# Questions and Answers on a Nanobody for a CZB Domain

What is the target? It is a CZB domain-containing protein from a Polyangiaceae bacterium, and the chain shown may be only one domain of it. CZB domains are known as zinc-binding domains of bacterial proteins.

Target sequence: MKVDDAIAAHSKWKQRLKAYVDGSSKEKLSCDVVGKDDQCDLGRWLHSNDAKKLGAKAAELIPAHAEFHRCAADIVRCADHGKKAEAESKLAMGKDFSVVSAKVVTMLSALRAIMP

What is the binder? It is a nanobody, a single antibody domain that usually grips its target through three variable loops, the CDRs. Residues in both chains are counted sequentially from the first one shown, not by an antibody numbering scheme.

Starting binder sequence: QVQLVESGGGSVQAGGSLRLSCAASGNTFSDYAMGWFRQAPGKEREGVAALSSGGDYTYYADSVKGRFTVSLDNAKNTVYLQMNSLKPEDTALYYCAANEPGFDSNLLVYNPDYYWGQGTQVTVSA

Can the results be taken as fact? No: the structures and the binding outcomes alike are computed, and nothing here has been tested in the laboratory.

Where does the starting binder sit? In its model, the second CDR loop lies over target residues Gln39, Asp41, Arg44 and Trp45. Tyr57 packs on the last three of these, Thr58 makes a backbone hydrogen bond to Arg44, and Tyr59 contacts Gln39, Asp41 and Arg44. The third CDR loop covers the target's Lys26 to Leu29 stretch and reaches Cys40, while its Asp104 pairs with target Arg16. From the framework, Glu44 forms a salt bridge with target Lys28. The surface is therefore rich in charge, with some greasy patches between.

Each mutant below is compared with the template, meaning the best design so far.

## Aspartate in place of Tyr59, with valine in place of Asn106

Tell me plainly whether putting aspartate in place of Tyr59 and valine in place of Asn106 helps or harms the binder's binding.

It harms it, by prediction, and the template stays as it is. Tyr59, in the second CDR loop, packs on target Gln39 and Arg44 and hydrogen-bonds to Asp41. Asn106, in the third, only grazes Trp13, Val33, Val34 and Gln39. The mutant's placement on the target is too uncertain to read new contacts from. Aspartate has no ring to replace tyrosine's packing, which may matter, but the two mutations cannot be separated here.

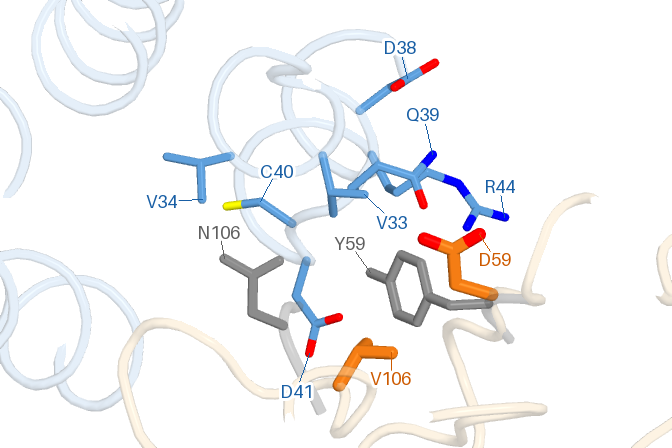
Aspartate in place of Tyr59 and valine in place of Asn106, laid onto the template's pose, with the old side chains gray, the new ones orange, and target residues including Gln39, Asp41 and Arg44 blue. In every panel, a dashed line is a polar contact in that particular model; the description keeps to bonds found in a majority of the models.

## Histidine in place of Tyr59

Is histidine in place of Tyr59 harmful or helpful?

Harmful, according to the prediction, and by a wide margin, so the template is kept. The tyrosine it removes packs on target Gln39 and Arg44 and hydrogen-bonds to Asp41. Histidine is also aromatic, but the model finds no dependable way to dock this mutant. Its ring is smaller and has no hydroxyl, so it probably cannot stand in for all that tyrosine does.

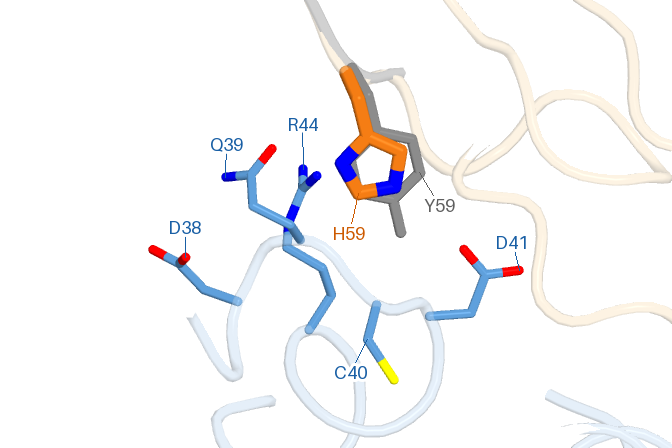
Histidine in place of Tyr59, laid onto the template's pose, near target residues Gln39, Cys40, Asp41 and Arg44.

## Aspartate in place of Asn99

How does aspartate in place of Asn99 affect this binder compared with the template?

It is predicted to fall far below the template, which remains unchanged. Asn99 lies at the start of the third CDR loop and has no lasting contact with the target. The mutation adds a negative charge at almost the same size, and the mutant's pose becomes unreliable. The contacts do not explain so large a drop.

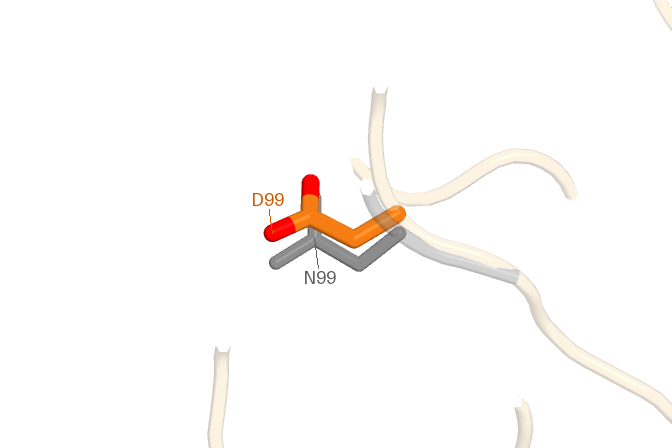
Aspartate in place of Asn99, laid onto the template's pose, with no target residue close enough to be drawn.

## Asparagine in place of Tyr59

Does asparagine in place of Tyr59 push the affinity of the binder up or down?

Down, and far down, in the prediction; the template holds. Asparagine is polar and could in principle hydrogen-bond, as Tyr59 does with target Asp41. It is much smaller, however, and has no ring to lay against Gln39 and Arg44. That lost bulk is a likely reason for the result, though the mutant has no trustworthy pose in which to check it.

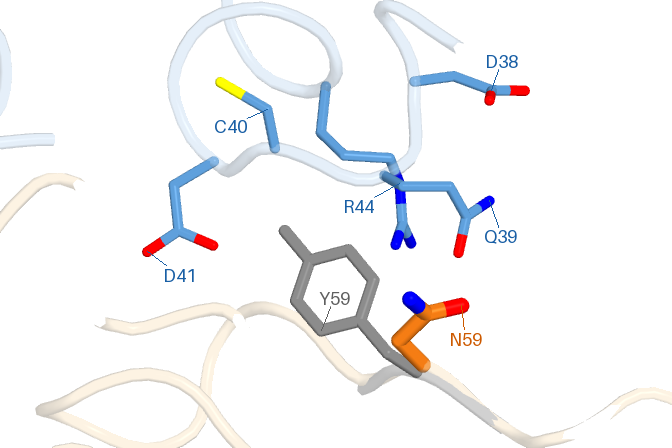
Asparagine in place of Tyr59, laid onto the template's pose, near target residues Gln39, Cys40, Asp41 and Arg44.

## Aspartate in place of Thr58

Does aspartate in place of Thr58 help or harm the binder's binding?

It helps, the prediction says, and this mutant becomes the new template. Thr58 sits in the second CDR loop, where its backbone hydrogen-bonds to target Arg44. Asp58 keeps that bond and adds a salt bridge to the same arginine. A negative side chain facing a positive one is the likely source of the gain.

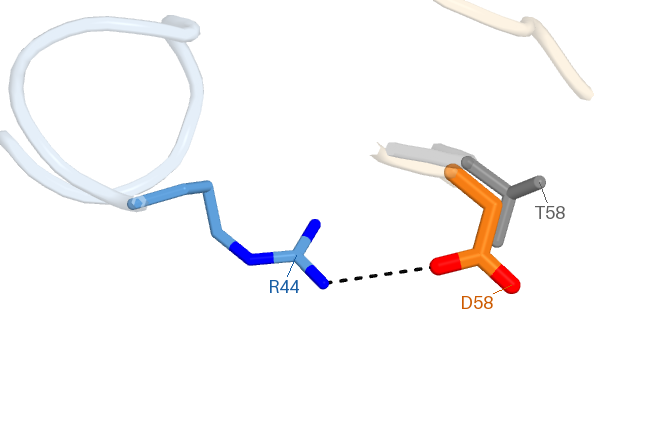
Aspartate in place of Thr58, beside target residue Arg44.

## Valine in place of Asp56, with glutamine in place of Tyr57

Is the pair of valine in place of Asp56 and glutamine in place of Tyr57 harmful or helpful?

Harmful, it is predicted, and strongly so; the template with Asp58 stands. Both positions are in the second CDR loop. Asp56 only brushes target Met1, whereas Tyr57 packs on Asp41, Arg44 and Trp45. Glutamine has no aromatic ring to rest on that surface, which may be the larger loss. Still, the mutations are made together, and the mutant has no settled pose to apportion the blame.

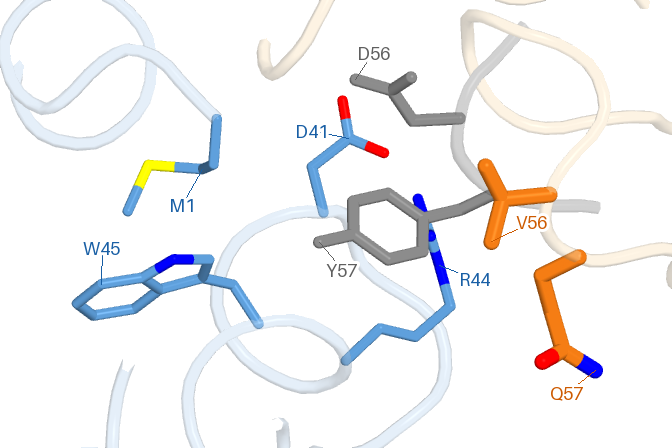
Valine in place of Asp56 and glutamine in place of Tyr57, near target residues Met1, Asp41, Arg44 and Trp45.

## Proline in place of Ser52, with valine in place of Tyr59

How do proline in place of Ser52 and valine in place of Tyr59, made together, compare with the template?

The mutant is predicted to do far worse, and the template carries on. Ser52, in the second CDR loop, has only a glancing contact with target Asp41. Tyr59 does much more: it now packs on Gln39, Cys40 and Arg44, and hydrogen-bonds to Asp41 and to the backbone of Cys40 and Asp41. Valine has neither a ring nor a polar group to keep this up. Proline may contribute to the damage too, and the model, unsure of the pose, cannot say how much.

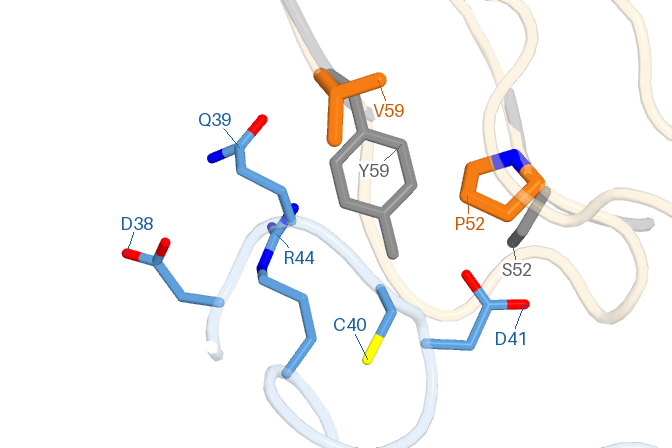
Proline in place of Ser52 and valine in place of Tyr59, laid onto the template's pose, near target residues Gln39, Cys40, Asp41 and Arg44.

## Lysine in place of Tyr59

Would lysine in place of Tyr59 send the affinity up or down?

Down, by a large predicted step, so the template is retained. Lysine is long and positively charged, and target Asp41 nearby is negative, so a salt bridge might seem possible. Yet no convincing pose emerges. Lysine lacks the flat ring that packs on Gln39, Cys40 and Arg44, and charge alone apparently does not make up for it.

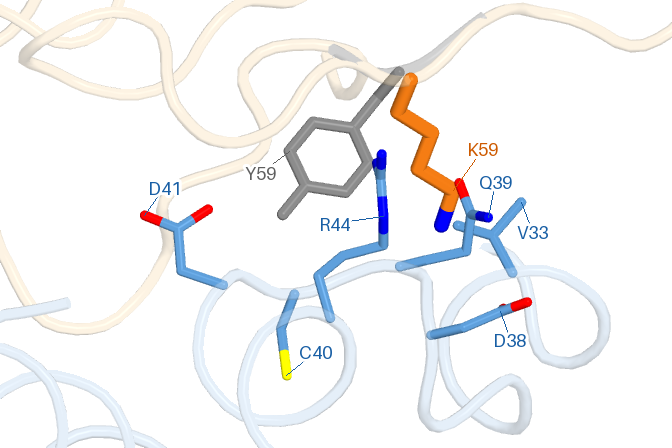
Lysine in place of Tyr59, laid onto the template's pose, near target residues Val33, Gln39, Cys40, Asp41 and Arg44.

## Leucine in place of Val109

Does leucine in place of Val109 help the binder's binding or harm it?

It harms it, as predicted, and the template does not change. Val109, in the third CDR loop, packs on target Glu27 and Leu29, while Leu109 keeps no steady contact. Other binder residues pick up hydrogen bonds: Ser53 to Asp5, Asp56 to the backbone of Met1, and Gly102 to Ala9, backbone to backbone. Glu44 stops packing on Lys28. The new bonds probably do not repay the packing lost.

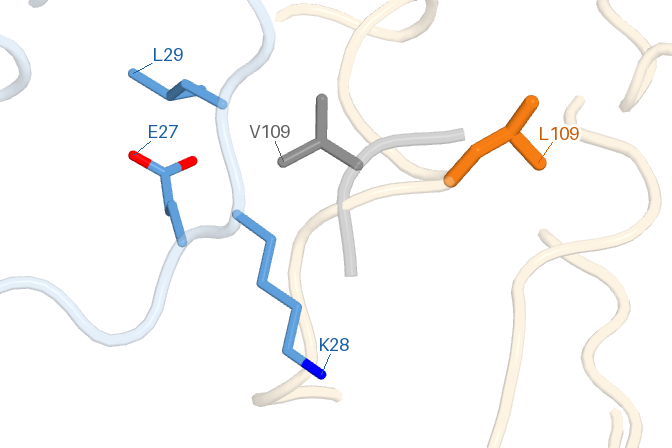
Leucine in place of Val109, near target residues Glu27, Lys28 and Leu29.

## Glycine in place of Asp104, with methionine in place of Val109

Are glycine in place of Asp104 and methionine in place of Val109, taken together, harmful or helpful?

Helpful, by the prediction, and the double mutant becomes the template. Asp104 pairs with target Arg16 in the starting model, but in the current template it merely skims Ala9, and Gly104 does little more. Met109 changes its surroundings: valine's contacts with Glu27 and Leu29 give way to packing on Leu29, Ser30, Val33 and Val34. A long, greasy side chain among such neighbors plausibly helps, but neither mutation is tried alone, so the credit stays shared.

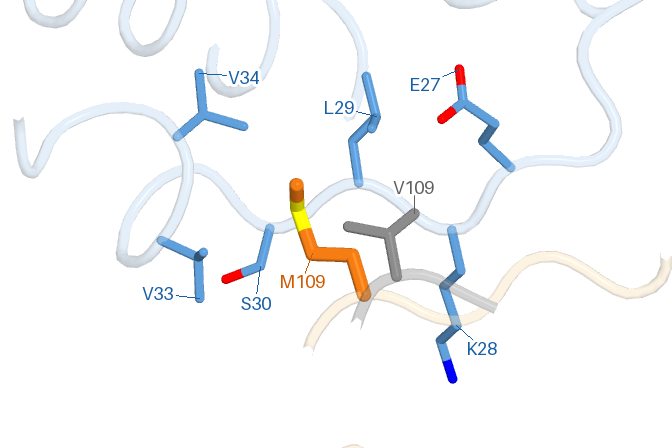
Methionine in place of Val109, near target residues Glu27, Lys28, Leu29, Ser30, Val33 and Val34.

## Valine in place of Phe29

How does valine in place of Phe29 measure up against the template?

It is predicted to outperform it, and it becomes the new template. Phe29 is in the first CDR loop and has no steady contact with the target, and neither does Val29. Elsewhere, Phe103 now packs on target Lys12 and Ser105 on Asp41. Those contacts may contribute, but nothing at position 29 itself shows why the mutation should help.

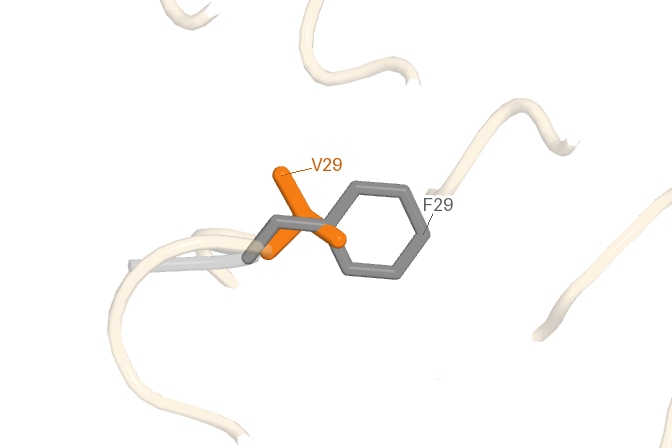
Valine in place of Phe29, with no target residue close enough to be drawn.

## Methionine in place of Tyr110

Does methionine in place of Tyr110 move the affinity up or down?

Down, the prediction suggests, and the template stays. Tyr110, in the third CDR loop, packs on target Lys28 and shares a backbone-to-backbone hydrogen bond with it. Met110 keeps both. What disappears lies elsewhere: Gly102's backbone bond with Ala9, Phe103's packing on Lys12 and Ser105's packing on Asp41. Those losses probably account for at least part of the decline.

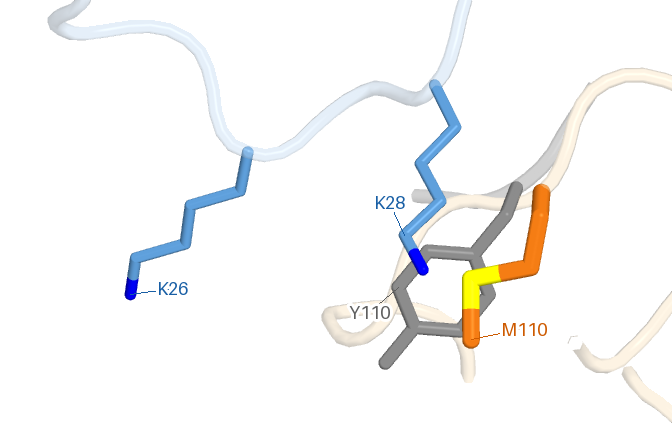
Methionine in place of Tyr110, near target residues Lys26 and Lys28.

## Threonine in place of Asn106

Is the binder's binding helped or harmed by threonine in place of Asn106?

Harmed, and badly, in the prediction; the template is untouched. In the current template, Asn106 packs on target Gln39, and its side chain hydrogen-bonds to that residue's backbone. Thr106 packs on Trp13 instead. Some contacts appear, including a salt bridge from Glu100 to Lys12, while Gly102 loses its bond with Ala9 and Ser105 its packing on Asp41. Threonine lacks asparagine's amide group, and losing its hold on Gln39 is a likely part of the cost.

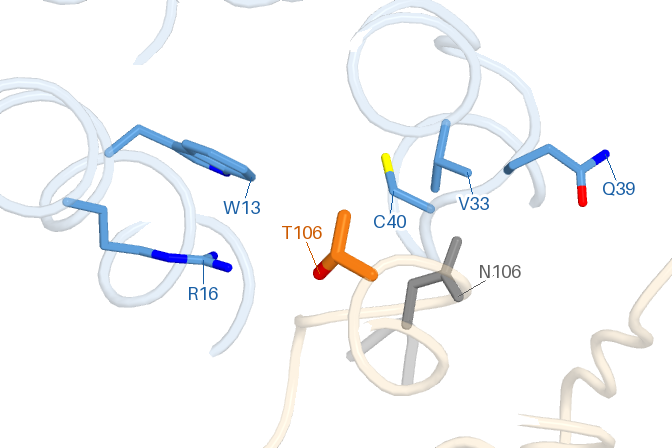
Threonine in place of Asn106, near target residues Trp13, Arg16, Val33, Gln39 and Cys40.

## Aspartate in place of Phe103, with tyrosine in place of Asn106

Is it harmful or helpful to put aspartate in place of Phe103 and tyrosine in place of Asn106?

Harmful, the prediction indicates, and the template remains. Phe103 packs on target Lys12, but Asp103 makes no steady contact, despite a charge opposite to lysine's. Tyr106 packs on Trp13 and gives up Asn106's hydrogen bond to the backbone of Gln39. Tyr57 also stops packing on Trp45. The lost hold on Gln39 may again matter, but the paired mutations leave each one's share unknown.

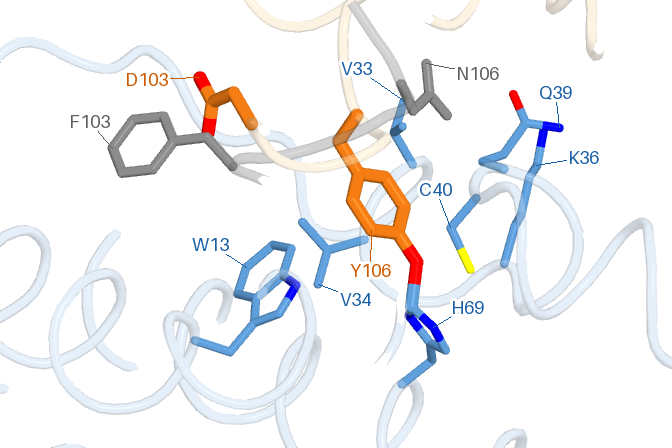
Aspartate in place of Phe103 and tyrosine in place of Asn106, near target residues including Trp13, Val33, Val34, Gln39 and Cys40.

## Threonine in place of Tyr59

How does threonine in place of Tyr59 fare beside the template?

It is predicted to trail far behind, and the template is kept. Threonine does carry a hydroxyl, as tyrosine does, but on a much smaller side chain with no ring. Tyr59 packs on target Gln39, Cys40 and Arg44 while hydrogen-bonding to Asp41, and no credible pose shows the mutant doing the same. A hydroxyl without the aromatic bulk is apparently not enough.

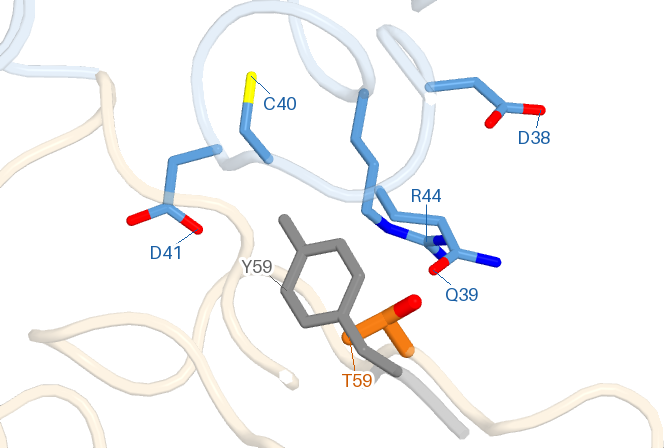
Threonine in place of Tyr59, near target residues Gln39, Cys40, Asp41 and Arg44.

## Glycine in place of Tyr110

Which way does glycine in place of Tyr110 push the affinity, up or down?

Down, with a large predicted loss, and the template stands. Gly110 has no side chain to pack on target Lys28, and the backbone bond to that lysine goes as well, leaving a faint touch on Glu27. New contacts form, such as Ser105's hydrogen bond to Trp13 and a backbone bond between Gly104 and Asp41. They probably do not compensate for the anchor lost at Lys28.

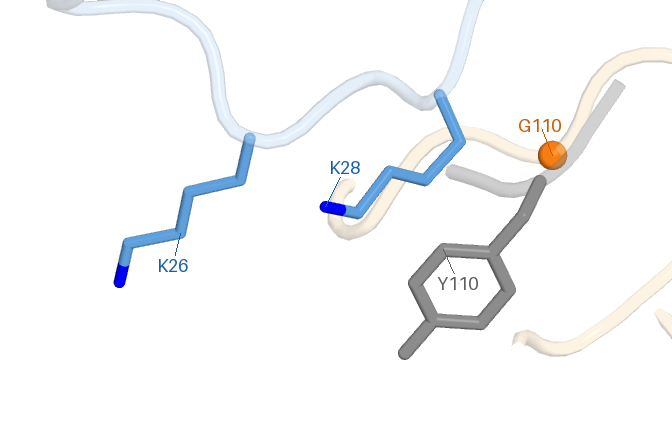
Glycine in place of Tyr110, near target residues Lys26 and Lys28.

## Proline in place of Gly102, with methionine in place of Tyr110

Do proline in place of Gly102 and methionine in place of Tyr110 together help or harm the binder's binding?

Neither, really: the prediction puts the mutant about level with the template, which is kept. Gly102's backbone bond with target Ala9 is replaced by Pro102 packing on Ala8 and Ala9. Met110 again keeps both contacts with Lys28. Since methionine alone is predicted to be worse, proline may be offsetting its cost, perhaps through that packing on the small alanines.

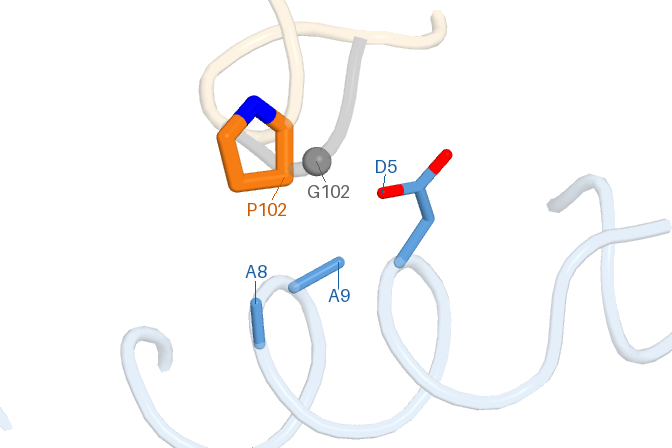
Proline in place of Gly102, near target residues Asp5, Ala8 and Ala9.

## Asparagine in place of Tyr110

Is asparagine in place of Tyr110 harmful or helpful?

Harmful, and by a wide margin, if the prediction holds; the template does not move. Asn110 keeps the backbone bond with target Lys28 but loses the packing on it. Contacts from Gly102, Phe103 and Ser105 vanish too, while Asn106 gains a backbone bond with Gln39. Asparagine is probably too small to cover the lysine as tyrosine does.

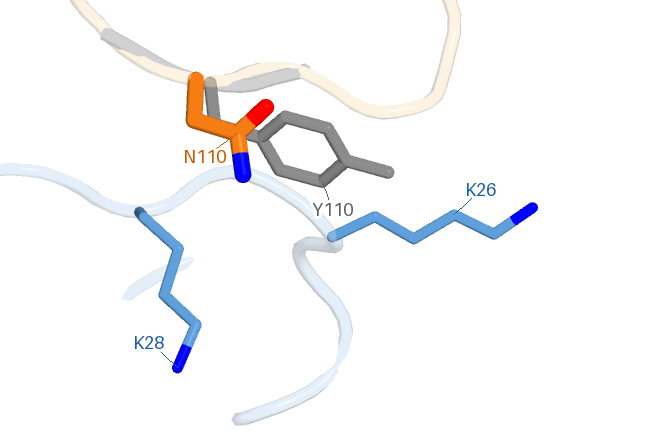
Asparagine in place of Tyr110, near target residues Lys26 and Lys28.

## The final design

Which design is left as the overall best? It is the template carrying Val29, Asp58, Gly104 and Met109. It is predicted to bind far better than the starting binder, and its modeled interface earns moderate confidence.

Final binder sequence: QVQLVESGGGSVQAGGSLRLSCAASGNTVSDYAMGWFRQAPGKEREGVAALSSGGDYDYYADSVKGRFTVSLDNAKNTVYLQMNSLKPEDTALYYCAANEPGFGSNLLMYNPDYYWGQGTQVTVSA

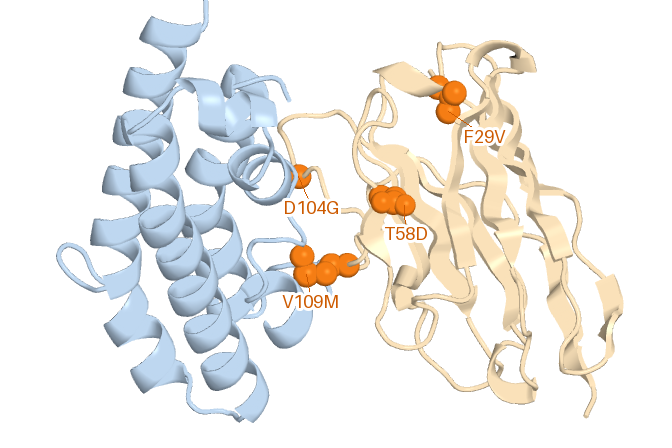
The whole final complex, with the target pale blue, the binder pale orange, and the side chains that differ from the start shown as orange spheres.

## What this target wants from a binder

Which positions carry the interface? The predictions point first to Tyr59. Aspartate, histidine, asparagine, valine, lysine and threonine all lose there, two of them alongside a second mutation. The patch formed by target Gln39, Cys40, Asp41 and Arg44 seems to want a large aromatic side chain that can also hydrogen-bond. Small, charged or purely greasy replacements are best avoided.

What suits target Arg44? A negative side chain, as Asp58 shows in the clearest single gain. Tyr57 packs close by and looks worth keeping, though it is tested only together with Asp56.

What does the third CDR loop need? At position 110, a side chain large enough to cover Lys28: methionine costs less than asparagine or glycine, and tyrosine remains the favored choice. At 106, the predictions favor asparagine, which holds the backbone of Gln39; threonine alone is much worse, and valine and tyrosine also lose, each in a pair. At 109, methionine suits the greasy patch of Leu29, Val33 and Val34, with the caution that it arrives with Gly104. Leucine loses there, so greasiness alone is not sufficient.

What remains unexplained? Asn99 and position 29 do not touch the target steadily, yet changing them matters in the predictions. The safest reading is to keep Asn99 and Val29 without claiming to know why.